# Design review: a minibinder against a CENP-V/GFA domain protein

The starting design was a 92-residue helical minibinder directed at a CENP-V/GFA domain-containing protein from leotiomyceta.

Target sequence: MVTTRSMKSGQKSASAQGATGEQTIPEPAKPALSTEEKKKPDPPPTGASAEDASKQEPQLRTYRGNCHCKAFVYEVELPEIKFVLECNCSICHKKGYLWVFPEEGRFKIVKGTDDTLARYTFGPKKLTHRFCPTCATPVMGEFVEGDKRALNVRAIQGISTWALEKQPYDGAALGEKHVPPEHKGPLPPAIDGHKLYTGSCHCGAVTVAFMSKPLDETFTDLTAECNCSICGRNGYRWTYPSNKRVVLFASDEGNLGRYSFARHVLNKTFCRICGVCMTNEYNDLSDEERKALGALPARGFAKSMKTQHPLNLRVFSNVDLARLRAPKLNDGAKIISPRYVNP

Starting binder sequence: GFKELLEMFGMEFEEKFEKVMEEVYEEFMEKFKEKLKENGNLSLEEKLKVYDELAEEAKEQFIKNIENADEEAIDEFEIFYFWLRIFIFSPN

Modelled complex:
């Protein structure tokens, strides 16, 4: 029986009651009371000697970040971003977060308002996850106490996340373990040599079933990361199965978000409650839209997507991505036209 | 090679089409490499254009070389060359 989840399918608000549950990234340390007169220390300069960090002024840069649909744009002052925190807790893994931690007062909204982004909390509610309700871009987390936040570097313009040093943080070891929600929808047909995998968003409102060869070191089908405008921001780890091997499910279909842009070949599916990005769903094009594709790369892409249902492998809690072979790194930022213009 | 790419892309062709696909692929790759050699300072945009032009020529060759090309065979050709394009122009 698979009914041990802490949340029922179809619940709208994701705020769990009580103080238990999985914790995530660490809140930035507070200064000791004996140093009250001293403001928070400036971050150390990147690459500077540790000889006397108290005498060095931090070299701050202004970074701009945005959700993919451009409804929310922010600026932040940070030292040069050379490394990020990668937490392995359930929601951080599912969203592919890469964290940086600006000092208080260094973040400002340039477009949109605080209400532009959706909010999701769970467990002890120490971090409010903020994502765009239109395009699902995972933007940031806000700590409950103080004006403290963590920014998802994937939403920051001009950064190659493949080049960043990722420092692991074992957030999954803190608090109670997240219990993977169960898939209650239809199952794809069984296939000899394949196993049934089930995945979910964080809150359980959207789930997926996948009939696949073992997802381990023996898996030879294509897996990929893409650095294009949406894939870079949303942190997908792709595989590209035939659509008949996949069942995407939401008992309340109003919880299943869909976002499309540009040529509108695909709906990027996501959970409207917790913001976890699920699949690329083929969007049935009109005859006029098909004719407008024109060139072979766009035609081949649309034809491929018509028979496939690409999955974000991050949504499968029992799949260890480190055991899979290295993903193909698709340089979509350079090879896909027309190019996305950062706001 | 060609068969390894088919596995990677998750593609299977009918046996009657697969041989022609492989022959067309091998000729395409020779032509593409030769064009890049002849034009040693192409930008990425120019290389992509060369790829796209040669892929259309390869499509015409494929259609000419198979018997009773149907919509599915042509679709599979275009799917393969889309993924091949990604493979060739990506860092790994």
């Amino acid at each position: 029986m698979v009914t041990t989840r802490s949340m029922k399918s179809g619940q709208k608000s994701a705020s769990a009651q009580g103080a238990t549950g999985e914790q995530t990234i660490p809140e930035p340390a507070k200064p000791a009371l004996s140093t009250e007169e001293k403001k928070k220390p400036d971050p150390p300069p990147t690459g500077a000697s540790a000889e006397d960090a108290s005498k060095q002024e931090p070299q701050l840069r202004t970074y701009r970040g945005n959700c993919h649909c451009k409804a929310f744009v922010y600026e932040v002052e940070l030292p040069e971003i050379k490394f990020v925190l990668e937490c392995n807790c359930s929601i951080c893994h599912k969203k592919g977060y890469l964290w940086v931690f600006p000092e208080e007062g260094r973040f400002k909204i340039v477009k949109g308002t605080d209400d532009t982004l959706a909010r999701y909390t769970f467990g002890p509610k120490k971090l409010t996850h903020r994502f765009c309700p239109t395009c699902a871009t995972p933007v940031m987390g806000e700590f409950v106490e103080g004006d403290k936040r963590a920014l998802n570097v994937r939403a920051i313009q001009g950064i190659s996340t493949w080049a960043l040093e990722k420092q692991p943080y074992d957030g999954a070891a803190l608090g109670e373990k997240h219990v993977p929600p169960e898939h209650k929808g239809p199952l794809p047909p069984a296939i000899d040599g394949h196993k049934l995998y089930t995945g979910s968003c964080h809150c359980g409102a959207v789930t997926v079933a996948f009939m696949s060869k073992p997802l381990d070191e023996t898996f030879t089908d294509l897996t990929a990361e893409c650095n294009c405008s949406i894939c870079g921001r949303n942190g997908y780890r792709w595989t590209y199965p035939s659509n008949k091997r996949v069942v995407l499910f939401a008992s309340d279909e109003g919880n299943l978000g869909r976002y499309s842009f540009a040529r509108h070949v695909l709906n990027k599916t996501f959970c409207r409650i917790c913001g976890v990005c699920m699949t690329n769903e083929y969007n049935d094009l009109s005859d006029e839209e098909r004719k407008a594709l024109g060139a072979l790369p766009a035609r081949g892409f649309a034809k491929s997507m018509k028979t496939q249902h690409p999955l974000n492998l991050r949504v499968f809690s029992n799949v260890d991505l480190a055991r899979l072979r290295a993903p193909k790194l698709n340089d979509g930022a350079k090879i896909i036209s027309p190019r996305y213009v950062n706001p | 090679g060609f068969k390894e790419l088919l596995e990677m892309f998750g593609m299977e062709f009918e046996e009657k089409f697969e041989k022609v696909m492989e022959e067309v692929y091998e000729e395409f790759m020779e032509k593409f490499k030769e064009k890049l050699k002849e034009n040693g300072n192409l930008s990425l945009e120019e290389k992509l254009k060369v790829y796209d032009e040669l892929a259309e020529e390869a499509k015409e060759q494929f259609i000419k070389n198979i018997e009773n090309a149907d919509e599915e065979a042509i679709d599979e050709f275009e799917i393969f060359y889309f993924w091949l394009r990604i493979f060739i122009f990506s860092p790994n």

All structures and outcomes here were predicted computationally, and none was tested by experiment.

The binder sat mainly on its fourth helix, where F82 lay against target P297, G300 and F301, W83 against L222 and Y240, and I86 against N330 and I335. The binder's acidic E56, D75 and E78 formed salt bridges with target R299 and K303. On the third helix, L44 and L48 met target K334 and I335, while the binder's tail hydrogen-bonded to the target backbone between P327 and D331.

## Round 1: E56S+I86L

Introducing E56S+I86L lowered the binder's predicted affinity. Serine at 56 gave up the glutamate's salt bridge with target R299 and its packing on L296. Leucine at 86 still reached target I335 but no longer N330. The lost charge pair was a plausible cause, though the two replacements were not separated. The starting design remained the current lead.

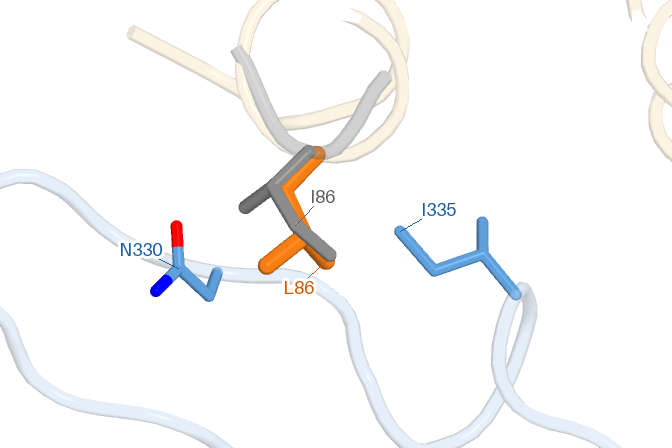
I86L beside target N330 and I335, with the old side chain in gray, the new one in orange and target residues in blue. Dashes in these pictures mark polar contacts in a single prediction; a bond that most other predictions lack is treated as absent in the text.

## Round 2: D75E+F87L

By the model's reckoning, D75E+F87L was a weaker binder than the current lead. Both positions kept their partners: E75 paired with target K303, and L87 rested on K328. Elsewhere, binder F82 lost contact with target P297, and binder R85 lost its hydrogen bond to the I335 backbone, suggesting a shift in how the fourth helix sat. Neither replacement was kept.

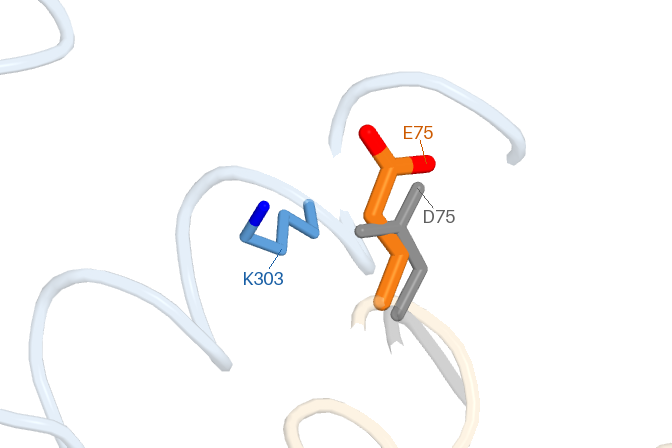
D75E beside target K303.

## Round 3: Y81G

Computationally, the binder carrying Y81G bound unfavorably compared with the current lead. The tyrosine had only grazed target L296, and glycine made no lasting contact. So little was lost at the interface that the cost may have arisen within the binder, since glycine tends to destabilize a helix. Y81 stayed.

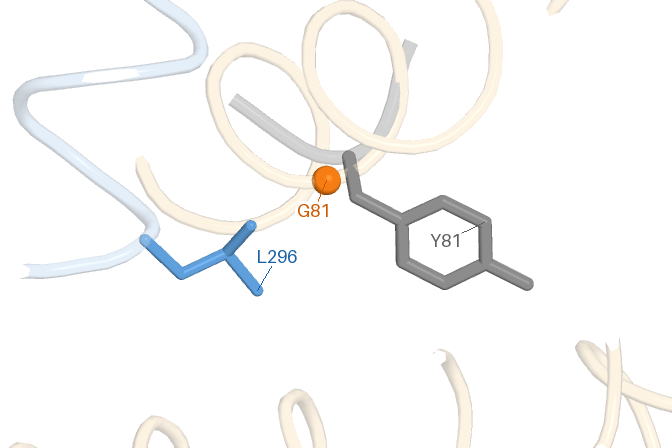
Y81G beside target L296.

## Round 4: S90L

S90L reduced the predicted affinity. The serine had hydrogen-bonded to the backbone of target L329 and D331. Leucine instead lay against N330, D331 and I335 and made a backbone hydrogen bond to K328. Meanwhile binder F82, R85 and I86 each lost a contact, so the bulkier side chain may have displaced the helix before it. The serine was retained.

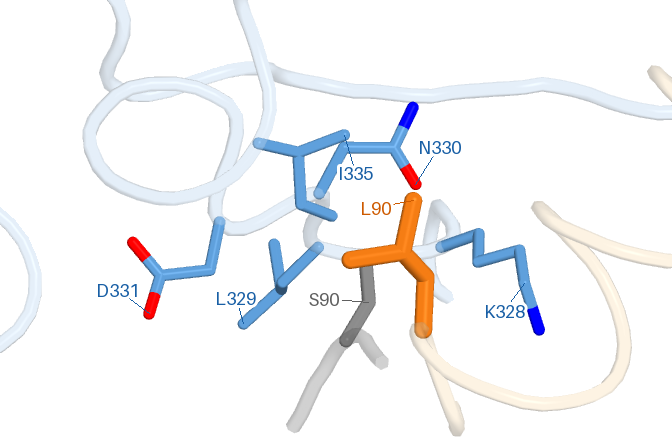
S90L with target K328, L329, N330, D331 and I335.

## Round 5: F77M

The model rated F77M as good a binder as the current lead. The phenylalanine had only brushed target L296, and methionine had no persistent partner. Binder N92 stopped packing on target K328 at no evident cost. Position 77 appeared peripheral, and the replacement was not adopted.

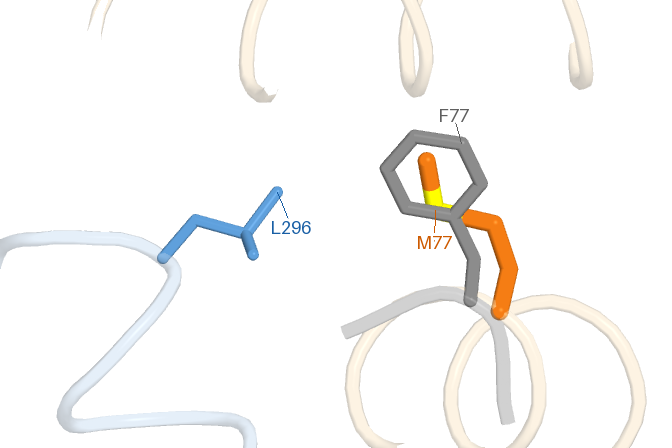
F77M beside target L296.

## Round 6: D75E

In the predictions, the binder carrying D75E alone fared far worse than the current lead. Glutamate kept both the packing and the salt bridge with target K303, so the contacts did not explain the drop. The replacement was harmful enough to account for round 2, although why that pair suffered less was unclear. D75 stayed.

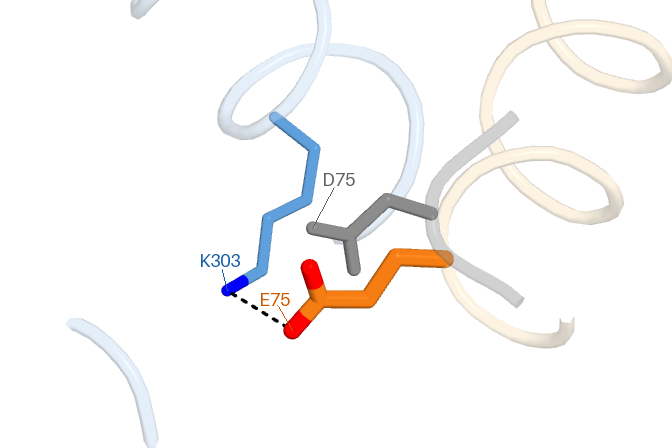
D75E beside target K303.

## Round 7: E7K

Introducing E7K raised the predicted affinity. The glutamate had sat at the fringe of target T220 and D221, and lysine made no stable contact. Removing a negative charge near D221 may have relieved repulsion. In the tail, binder S90 exchanged its hydrogen bond to target L329 for packing on N330. This variant became the current lead.

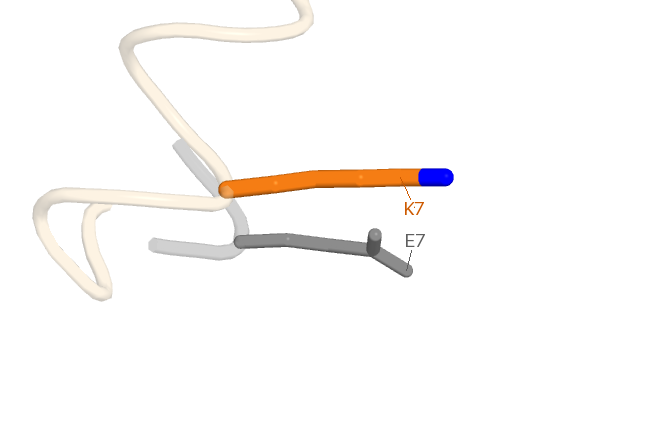
E7K, with no target residue close enough to be drawn.

## Round 8: I66F+F89L

By the model's reckoning, I66F+F89L bound more weakly than the current lead. Loop position 66 stayed clear of the target. Leucine at 89 lost the phenylalanine's contact with target I335, and binder R85 and I86 also let go of that residue. New contacts from binder M8 and L44 apparently did not compensate. Either replacement could have been responsible, and both were dropped.

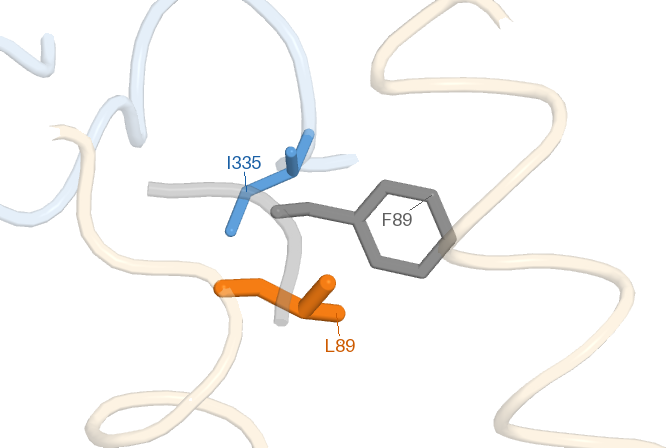
F89L beside target I335.

## Round 9: D52A+D75E

Computationally, D52A+D75E bound far less favorably than the current lead. D52 had rested on target P297 and D75 had paired with K303, but the variant could not be placed reliably, so its contacts were unknown. Because D75E had been very costly alone, the result said little about D52A. The current lead was unchanged.

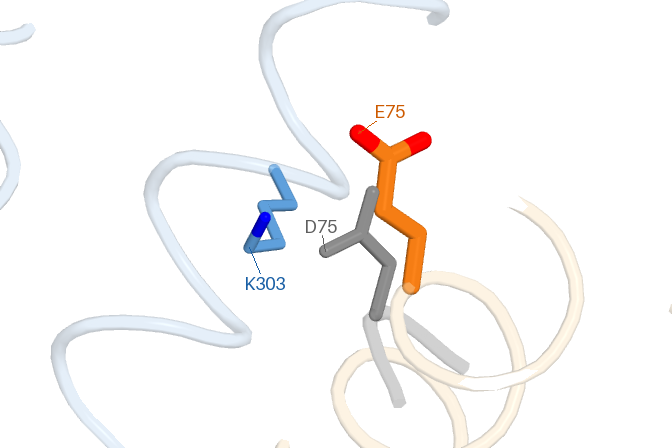
D75E beside target K303.

## Round 10: I86M

Introducing I86M improved the predicted affinity. Methionine kept the isoleucine's contacts with target N330 and I335 and also reached I336. Its longer, unbranched side chain probably fitted this partly hydrophobic patch better, whereas leucine in round 1 had reached only I335. I86M joined E7K in the current lead.

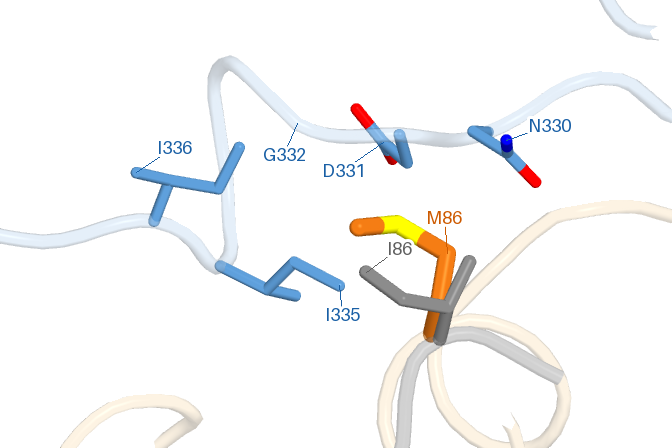
I86M with target N330, D331, G332, I335 and I336.

## Round 11: L48A+K59L

The model judged L48A+K59L a stronger binder than the current lead. K59 had held a positive charge close to target R299; leucine removed that charge and packed on L296. Alanine at 48 still touched target I335 and may have let the third helix settle closer, since binder L44 gained contacts with D331 and I335, and binder E45 formed a salt bridge with R339. Binder M8 and S90 lost some contacts. The credit could not be divided between the replacements, and both were carried forward.

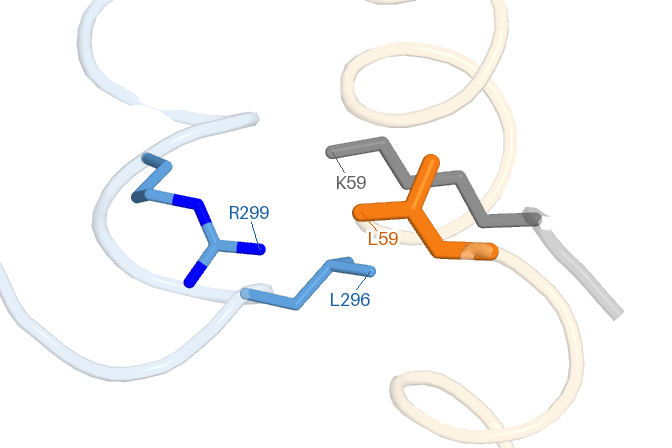
K59L beside target L296 and R299.

## Round 12: P91K

Computationally, the binder carrying P91K bound comparably to the current lead. Proline had rested on target L329. Lysine lay against W162 and D331 and made a backbone hydrogen bond with L329, while binder S90 lost its own bond to that residue. The changes seemed to offset one another, and P91 stayed.

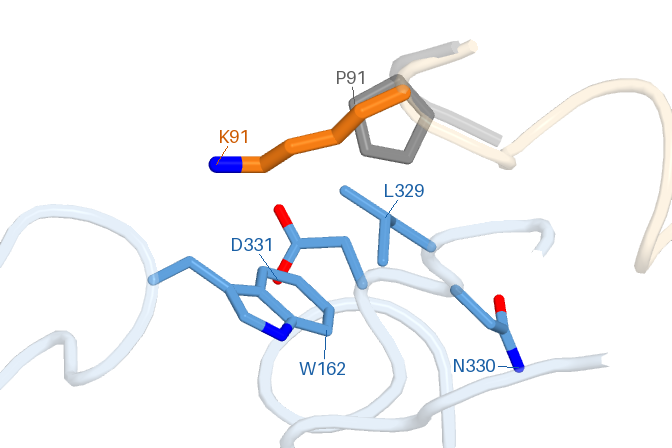
P91K with target W162, L329, N330 and D331.

## Round 13: F13L

F13L left the predicted affinity about where it was. Neither side chain at this binder loop position engaged the target steadily, which fitted the neutral result. The replacement was not kept.

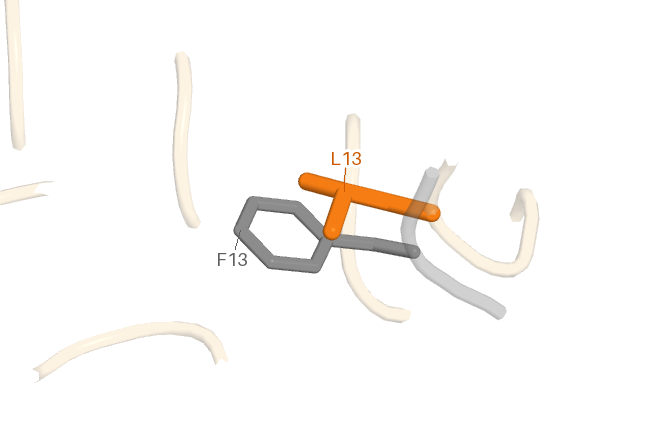
F13L, with no target residue near enough to be drawn.

## Round 14: A69V+P91K

By the model's reckoning, A69V+P91K was as good a binder as the current lead. Loop position 69 had no target partner before or after. K91 repeated its round 12 contacts and added a salt bridge with target D331, while binder S90 again lost its bond to L329. Even with the charge pair there was no net gain, and the current lead stood.

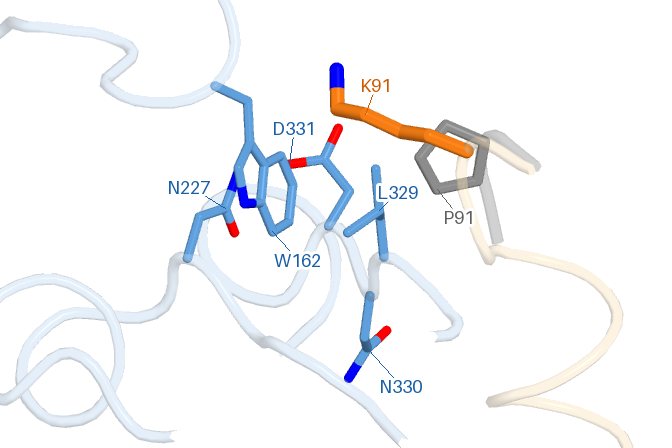
P91K with target W162, N227, L329, N330 and D331.

## Round 15: N39L+F89L

In the predictions, the binder carrying N39L+F89L bound comparably to the current lead. Loop position 39 remained off the interface, and this time L89 preserved the contact with target I335. The contrast with round 8 suggested that holding I335 mattered more than having a ring, though the accompanying replacement and the current lead both differed. Neither replacement was adopted.

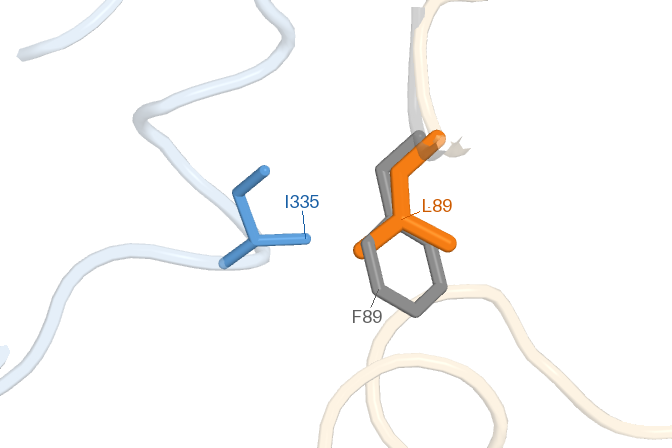
F89L beside target I335.

## The resulting design

The best design was the round 11 variant, carrying E7K+L48A+K59L+I86M. It was predicted to bind far better than the starting design, with a confidently modelled interface.

Final binder sequence: GFKELLKMFGMEFEEKFEKVMEEVYEEFMEKFKEKLKENGNLSLEEKAKVYDELAEEALEQFIKNIENADEEAIDEFEIFYFWLRMFIFSPN

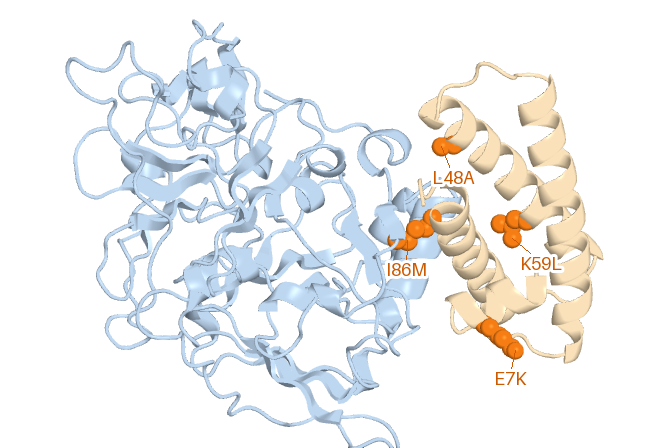
The whole final complex, with the target in pale blue, the binder in pale orange and side chains that differ from the start as orange spheres.

## What this target wants from a binder

The predictions favored a hydrophobic fourth helix flanked by acidic side chains. Binder F82 covered target P297, G300 and F301, and W83 met L222, Y240 and M305, although neither aromatic residue was varied. Methionine was preferred at 86, where it lay on target N330 in the final model. Binder L44, A48, R85 and F89 gathered around target I335.

Target R299 and K303 were matched by binder E56, D75 and E78, and target R339 by E45. Position 75 specifically favored aspartate over glutamate. Leucine at 59, beside target L296, was favored together with alanine at 48, and lysine was preferred to glutamate at 7, near target D221. In the tail, a small serine at 90 did better than leucine, and N92 held the target backbone at P327 to L329.

The predictions argued most strongly against D75E, and also against glycine at 81 and leucine at 90. With less certainty, they discouraged losing the acid at 56, placing a positive charge beside target R299, or loosening the contacts around I335. The replacements tried at binder positions 13, 77 and 91 made little predicted difference.